# Reading a minibinder interface through its substitutions

Target, a tetratricopeptide repeat protein from Cyanophyceae: MKGKVLTGLGELSQLQNDYETAFSYHTQAIAILEKLGAKCDLAEAYYQLGLTYQETGELAQSQDDFNRAIKLWEQINAPKQMARVRESIKK

Starting binder, 86 residues: MREFEFKKFKIIKDIKNFLKKIYEDGFNDNDFKELQEILSEFIKDLVEMLREAKEEKNKKAAKEFNVYKKEIEKFMKRIDKKEEKK

Predicted structure:
Amino acid sequence: MKGKVLTGLGELSQLQNDYETAFSYHTQAIAILEKLGAKCDLAEAYYQLGLTYQETGELAQSQDDFNRAIKLWEQINAPKQMARVRESIKK
Amino acid sequence: MREFEFKKFKIIKDIKNFLKKIYEDGFNDNDFKELQEILSEFIKDLVEMLREAKEEKNKKAAKEFNVYKKEIEKFMKRIDKKEEKK
């Protein structure tokens, strides 16, 4: 339950340029979603974390998180979500 | 066209119902799932409206959306306290 809401709060924080809060929410979301084994929601959390790192210019961490999101969505055959990540990488 | 006011009214009503269940110790796993869906859906709407407000450089609207984010944060903290007493 809480993991999806935390990912959303992180996304809101990123749009507000509050990157410290965004990192905190995404980190909390990932910890919960890993424990639950919720691959689709976990992939979304990694993707949003990757976007946050991209905004702060930390491109190596961004790429690592994007790759984790792609691997998770690949495991559940989610090609539309994988394409969404690839579009974000081109930025 | 802003449909946000109608969605805000609905989610406030749903949140009040869940707070009542928490007080009456009736909060179960299905209630958590329903709450997650409701809040996640509302946050998606907030994200879109905040993005539009930033593109239009509408500081008043962006400030209003921050108020709703803070209300969601307060609600999550109340739920967390209830879960800890479980």

The site lies mainly along the target's first helix. Val5, Gly8, Leu9, Leu12 and Leu15 form a nonpolar stripe, bordered by Met1, charged Lys2, Lys4 and Glu11, and polar Ser13, Gln16 and Tyr25. The binder meets this surface with its helices 2 and 3.

All structures and outcomes here are computed predictions, and none has been confirmed by experiment. Each mutant is compared with the parent sequence, meaning the best design up to that point.

## N66K

Q: What does N66K do to predicted affinity for the target?

A: It leaves it about unchanged, so the parent sequence stays. On binder helix 3, Asn66 hydrogen-bonds to target Gln16. Lysine simply rests against that glutamine, and binder Lys69 loses its own bond to it. These hydrogen bonds therefore seem dispensable, or the new packing compensates for them.

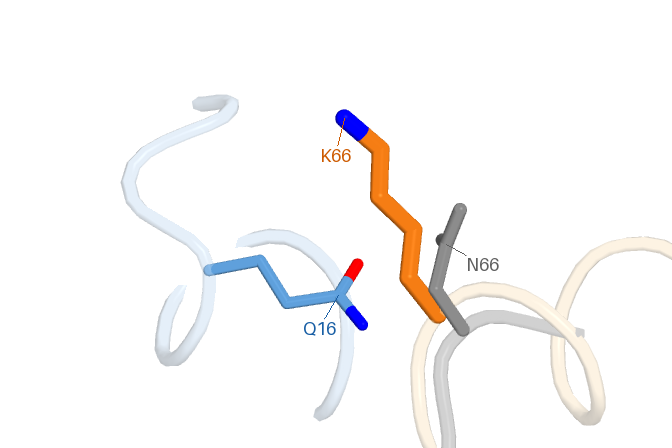
N66K beside target Gln16, with the old side chain in gray, the new one in orange and the target in blue. Throughout, dashed lines are the polar contacts of just the one model drawn; only those that persist from model to model count as bonds in the text.

## L50Q, K54R, K69L, E83K

Q: Is the L50Q, K54R, K69L, E83K mutant predicted to bind better than, worse than or the same as the parent sequence?

A: Far worse, and it has no reliable docked position. In the parent, binder Leu50 touches target Leu15, and binder Lys54 bonds to that leucine's backbone. Binder Lys69 lies across target Leu12 and hydrogen-bonds to Ser13 and Gln16, while binder Glu83 makes no lasting contact. Leucine at 69 cannot supply those bonds, a plausible cost, though the other substitutions may share the blame.

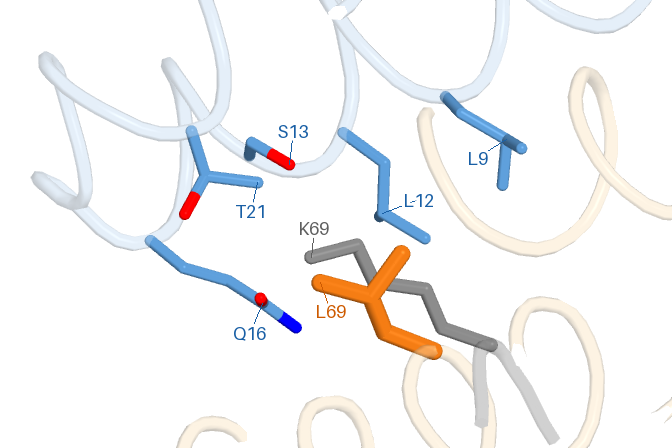
K69L with target Leu9, Leu12, Ser13, Gln16 and Thr21.

## Q36E, I43M, K69Q, E73F

Q: True or false: combining Q36E, I43M, K69Q and E73F strengthens predicted binding.

A: False; predicted binding gets much weaker, and the complex is uncertain. The parent's Gln36 bonds to the backbone of target Met1, its Ile43 sits over the nonpolar stripe, and its Glu73 hydrogen-bonds to target Tyr25. Phenylalanine cannot make that last bond, methionine is more flexible than isoleucine, and glutamine at 69 has less reach than lysine. Any of these could matter.

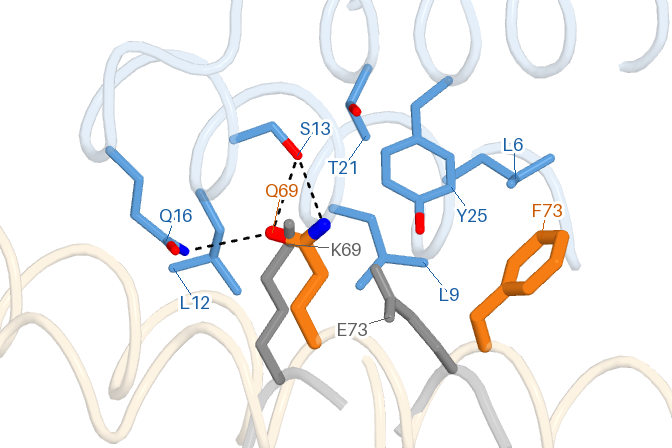
K69Q and E73F near target Leu9, Leu12, Ser13, Gln16 and Tyr25.

## L50T

Q: Up, down or flat: predicted binding after L50T?

A: Up, and this mutant becomes the parent sequence. Position 50, on binder helix 2, touches target Leu15 whether it holds leucine or threonine, so that contact does not explain the gain. A smaller, partly polar side chain may fit more comfortably at the end of the stripe.

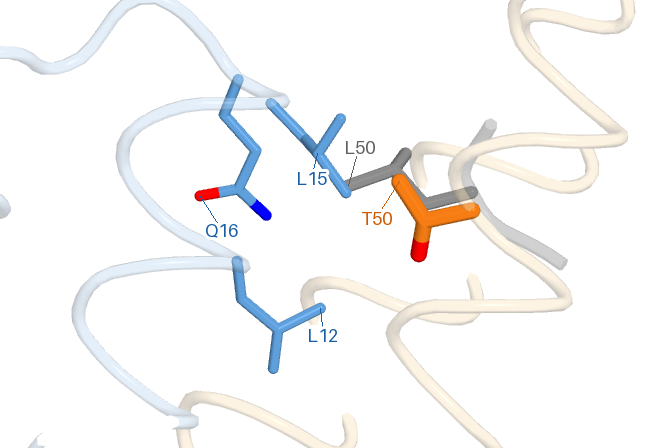
L50T with target Leu12, Leu15 and Gln16.

## E37D, I43V, V47Q, I72A

Q: Say whether the combination E37D, I43V, V47Q and I72A raises predicted binding.

A: It doesn't; it lowers it sharply, leaving no trustworthy model of the complex. In the parent, binder Glu37 forms a salt bridge with target Lys4. Binder Ile43 covers target Val5, Gly8, Leu9 and Leu12, binder Val47 meets target Glu11 and Leu12, and binder Ile72 grazes target Leu9. Shortening three side chains and making position 47 polar probably leaves the stripe poorly covered.

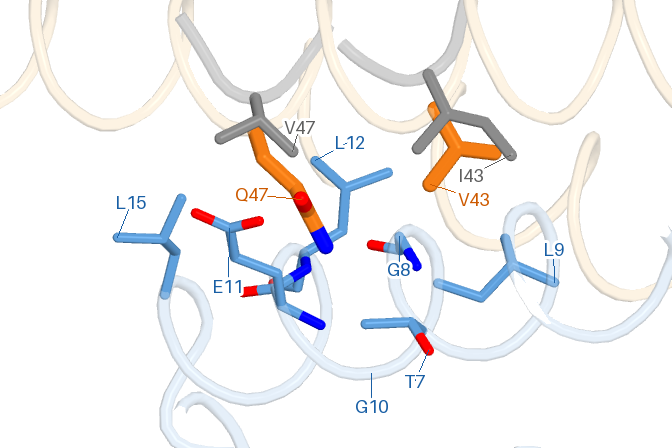
I43V and V47Q laid onto the parent's pose, near target Gly8, Leu9, Glu11, Leu12 and Leu15.

## Q36M, V47T, R51K, E73H

Q: What happens to predicted binding with Q36M, V47T, R51K and E73H?

A: It gets much weaker, and the binder cannot be placed with confidence. The parent's Gln36 now bonds to the backbone of target Lys2, which a methionine side chain cannot do. Threonine brings a hydroxyl near target Leu12. Binder Arg51 and Glu73, the partners of target Glu11 and Tyr25, give way to groups of different geometry. The individual costs cannot be separated.

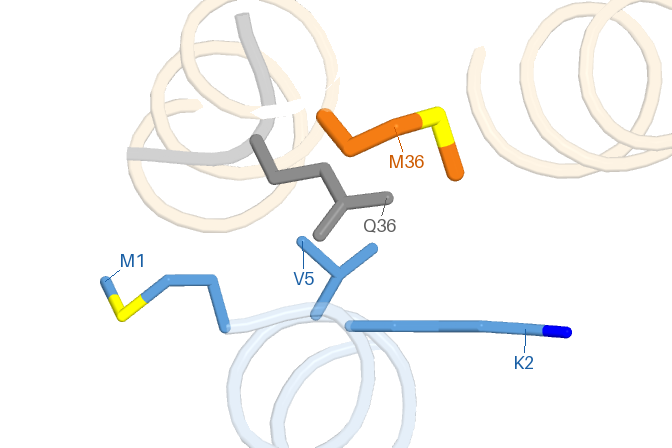
Q36M laid onto the parent's pose, beside target Met1, Lys2 and Val5.

## Q36E, L39F, K69L, E73V

Q: What do Q36E, L39F, K69L and E73V together do to predicted affinity?

A: They lower it greatly. Binder Leu69 and Val73 both touch target Leu9, but the hydrogen bonds these positions made to target Ser13, Gln16 and Tyr25 are gone. Binder Glu36 keeps only target Met1, and binder Phe39 loses leucine's faint contact with target Val5. Binder Ile43 and Leu46 also come away from target Leu12. Nonpolar contact on helix 3 appears a poor replacement for polar anchoring, at least in this combination.

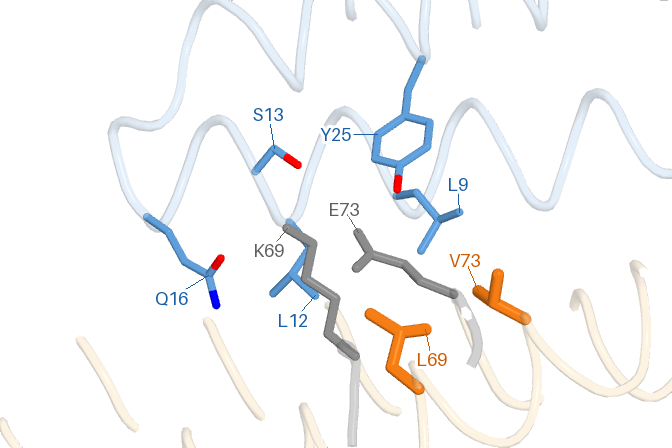
K69L and E73V with target Leu9, Leu12, Ser13, Gln16 and Tyr25.

## Q36F, I43K, L46E, K54M

Q: Compared with the parent sequence, is predicted binding of the Q36F, I43K, L46E, K54M mutant better, worse or the same?

A: Far worse, with no dependable binding arrangement. Binder Ile43 and Leu46 both lie against target Leu12 in the parent. Burying lysine and glutamate there would mean stripping water from charged groups, a likely penalty. Methionine at binder position 54 also cannot keep the hydrogen bond to the backbone of target Leu15.

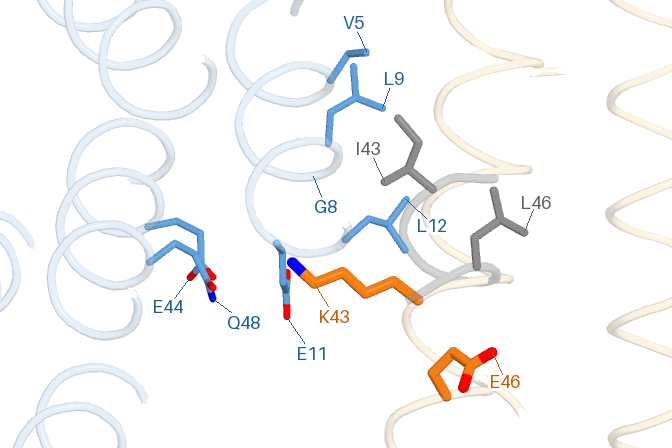
I43K and L46E laid onto the parent's pose, near target Val5, Gly8, Leu9, Glu11 and Leu12.

## E37S, L39F, L46Y, T50S

Q: True or false: the set E37S, L39F, L46Y and T50S strengthens predicted binding.

A: False; it weakens greatly, and the modelled docking is unreliable. All four sit on binder helix 2. Aromatic rings replace leucines facing target Val5 and Leu12 and may crowd the helices apart. The serines offer no charge to target Lys4 and less surface to target Leu15. Which change dominates is unclear.

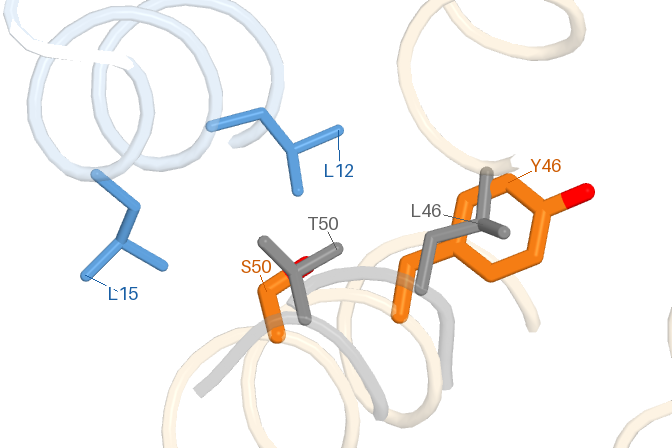
L46Y and T50S with target Leu12 and Leu15.

## Q36E, E37A, K54E, M76R

Q: Up, down or flat: predicted binding after Q36E, E37A, K54E and M76R?

A: Far down. The binder adopts a different pose, in which none of these positions holds a contact. In the parent, binder Gln36, Glu37 and Met76 surround target Met1, Lys2, Lys4 and Val5, while binder Lys54 holds the backbone of target Leu15. Both ends of the site are thus disturbed, and arginine at 76 may also repel target Lys2.

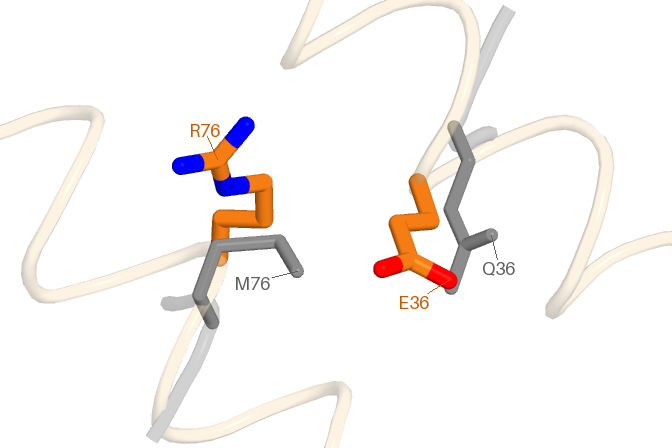
Q36E and M76R with the parent binder laid onto the new pose, and no target residue near enough to draw.

## E73Y

Q: Say whether E73Y raises predicted binding.

A: It doesn't; it lowers it. Tyrosine on binder helix 3 still touches target Leu9 and Tyr25 and even reaches Leu6, but the hydrogen bond to Tyr25 disappears. Elsewhere, binder Glu37 loses target Lys4 and binder Ile43 loses target Leu12. The extra surface apparently does not repay the lost bond and the accompanying shifts.

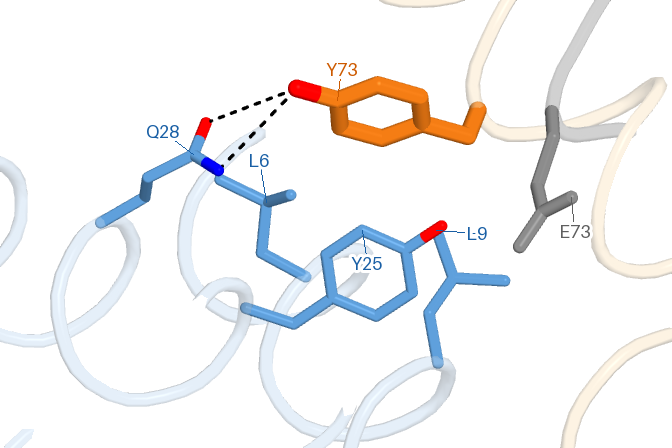
E73Y with target Leu6, Leu9, Tyr25 and Gln28.

## R51E

Q: What happens to predicted binding if we go with R51E?

A: It gets much weaker. Arg51, on binder helix 2, forms a salt bridge with target Glu11. With glutamate there, the binder docks differently and position 51 has no stable partner. Because this substitution comes alone, it is good evidence for the position's importance, probably because attraction turns into repulsion.

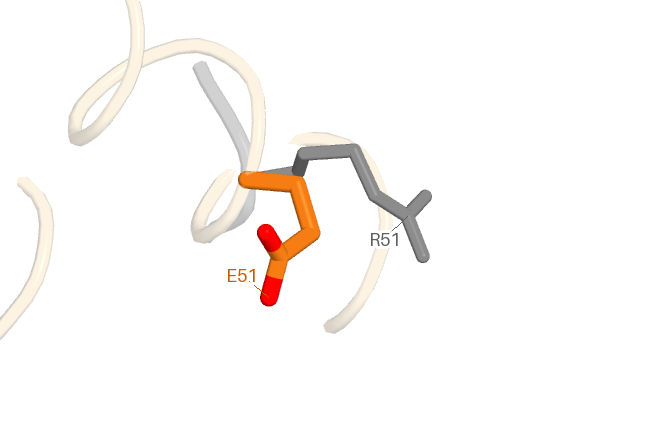
R51E with the parent binder laid onto the new pose, and no target residue within drawing range.

## D25N, N28S, D31I, Q36F

Q: What do D25N, N28S, D31I and Q36F do to predicted affinity?

A: They leave it roughly unchanged, and the parent sequence is kept. Binder positions 25, 28 and 31, around the turn between helices 1 and 2, have no persistent target contact before or after. Binder Phe36 gives up the bond to the backbone of target Lys2 but lies against Met1, Lys2 and Val5. An aromatic ring seems tolerated here.

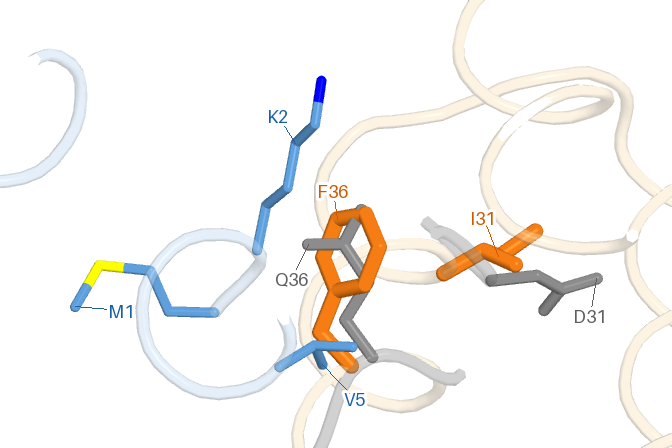
Q36F and D31I, shown with target Met1, Lys2 and Val5.

## K69A

Q: Is the K69A mutant predicted to bind better than, worse than or the same as the parent sequence?

A: Far worse. Lys69, on binder helix 3, lays its hydrocarbon stem on target Leu12 while its amino group bonds to Ser13 and Gln16. Alanine only brushes target Leu9 and Leu12, and other contacts go too, including binder Ile43 against target Leu12. Losing this lysine may therefore explain part of the decline in the earlier mutants carrying K69L or K69Q.

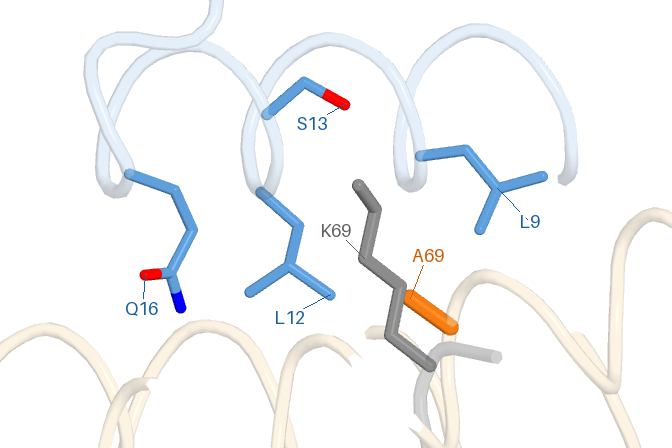
K69A with target Leu9, Leu12, Ser13 and Gln16.

## Q36Y, S40Y, V47I, K74E

Q: True or false: combining Q36Y, S40Y, V47I and K74E strengthens predicted binding.

A: True, predicted binding improves, and this mutant becomes the parent sequence. Binder Tyr36 trades a hydrogen bond for packing against target Met1, Lys2 and Val5. Binder Tyr40 covers target Met1, Lys4 and Val5, where serine hardly reached, and binder Ile47 extends to target Gly8, whose lack of a side chain leaves room. Binder position 74 stays out of contact.

Elsewhere, binder Glu83 gains a salt bridge to target Lys2, while binder Glu37 loses its bridge to target Lys4. Fuller coverage of the target helix probably helps, but no single substitution can take the credit.

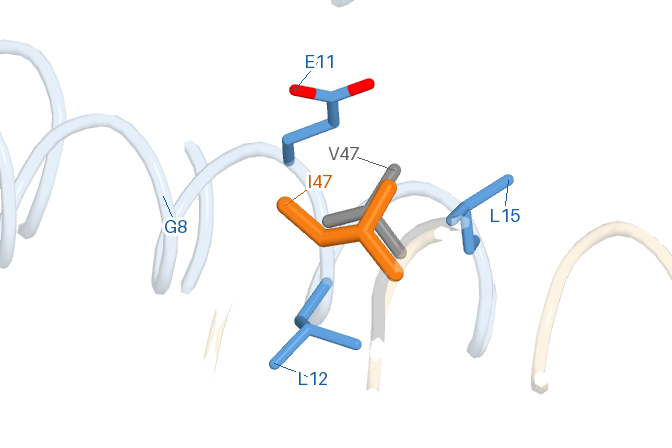
V47I with target Gly8, Glu11, Leu12 and Leu15.

## E37L, I43A, L46I, D80F

Q: Up, down or flat: predicted binding after E37L, I43A, L46I and D80F?

A: Far down. Binder Ile43 fills the space over target Val5, Gly8 and Leu9, whereas alanine just skims Leu12. Binder Phe80 touches target Lys2 but cannot form aspartate's salt bridge. Binder positions 37 and 46 keep their partners, target Met1 and Leu12. A central gap and the lost charge pair are the likeliest causes, and regained hydrogen bonds to target Gln16 do not offset the loss.

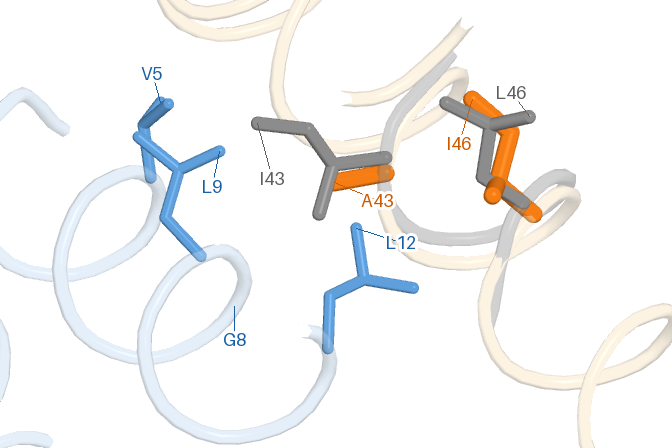
I43A and L46I with target Val5, Gly8, Leu9 and Leu12.

## K33E

Q: Say whether K33E raises predicted binding.

A: It doesn't; it lowers it, so the parent sequence stays. On binder helix 2, glutamate makes fuller contact with target Met1 than lysine did. Binder Ile43 regains target Leu12, and binder Ile72 takes over from Met76 against target Leu9. These contacts do not explain the decline.

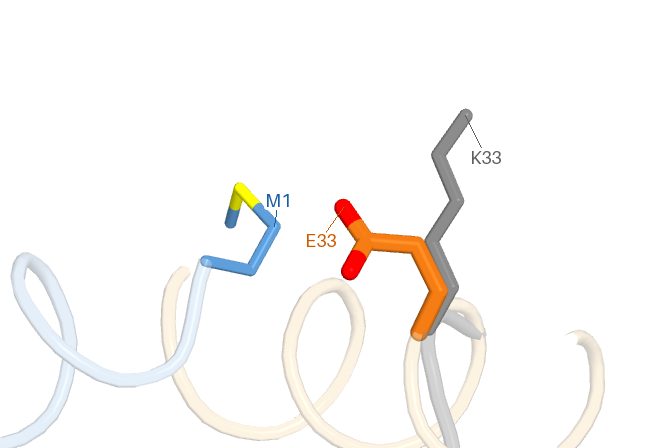
K33E beside target Met1.

## What this target wants from a binder

The best design carries L50T, Q36Y, S40Y, V47I and K74E. It is predicted to bind far better than the starting binder, with a confidently modelled interface.

Its sequence: MREFEFKKFKIIKDIKNFLKKIYEDGFNDNDFKELYEILYEFIKDLIEMTREAKEEKNKKAAKEFNVYKKEIEEFMKRIDKKEEKK

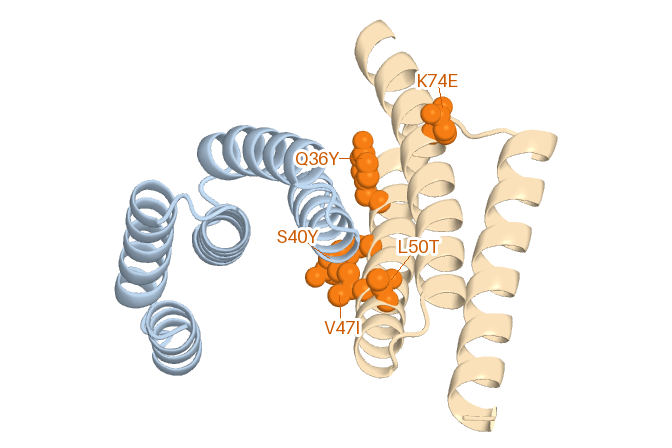
The whole final complex, with the target pale blue, the binder pale orange and side chains that differ from the start as orange spheres.

The predictions favor a nonpolar center with polar anchors around it. Binder Ile43, Leu46, Ile47 and Met76 cover the target's stripe from Val5 to Leu12, and threonine does better than leucine at binder position 50, beside target Leu15. Tyrosines at binder positions 36 and 40 cover the target's N-terminal end, although their benefit is seen only as part of a group.

Single substitutions give the clearest support for binder Arg51 opposite target Glu11, binder Lys69 across target Leu12 and Ser13, and binder Glu73 bonded to target Tyr25. Binder Asp80 and Glu83 also pair with target Lys2, and binder Lys54 holds the backbone of target Leu15, but none of these is tested alone. Binder position 66 accepts either asparagine or lysine.

The predictions argue against reversing the charge at 51, truncating 69 or exchanging the carboxylate at 73 for an aromatic ring. Less directly, they also disfavor small or charged side chains in the nonpolar center.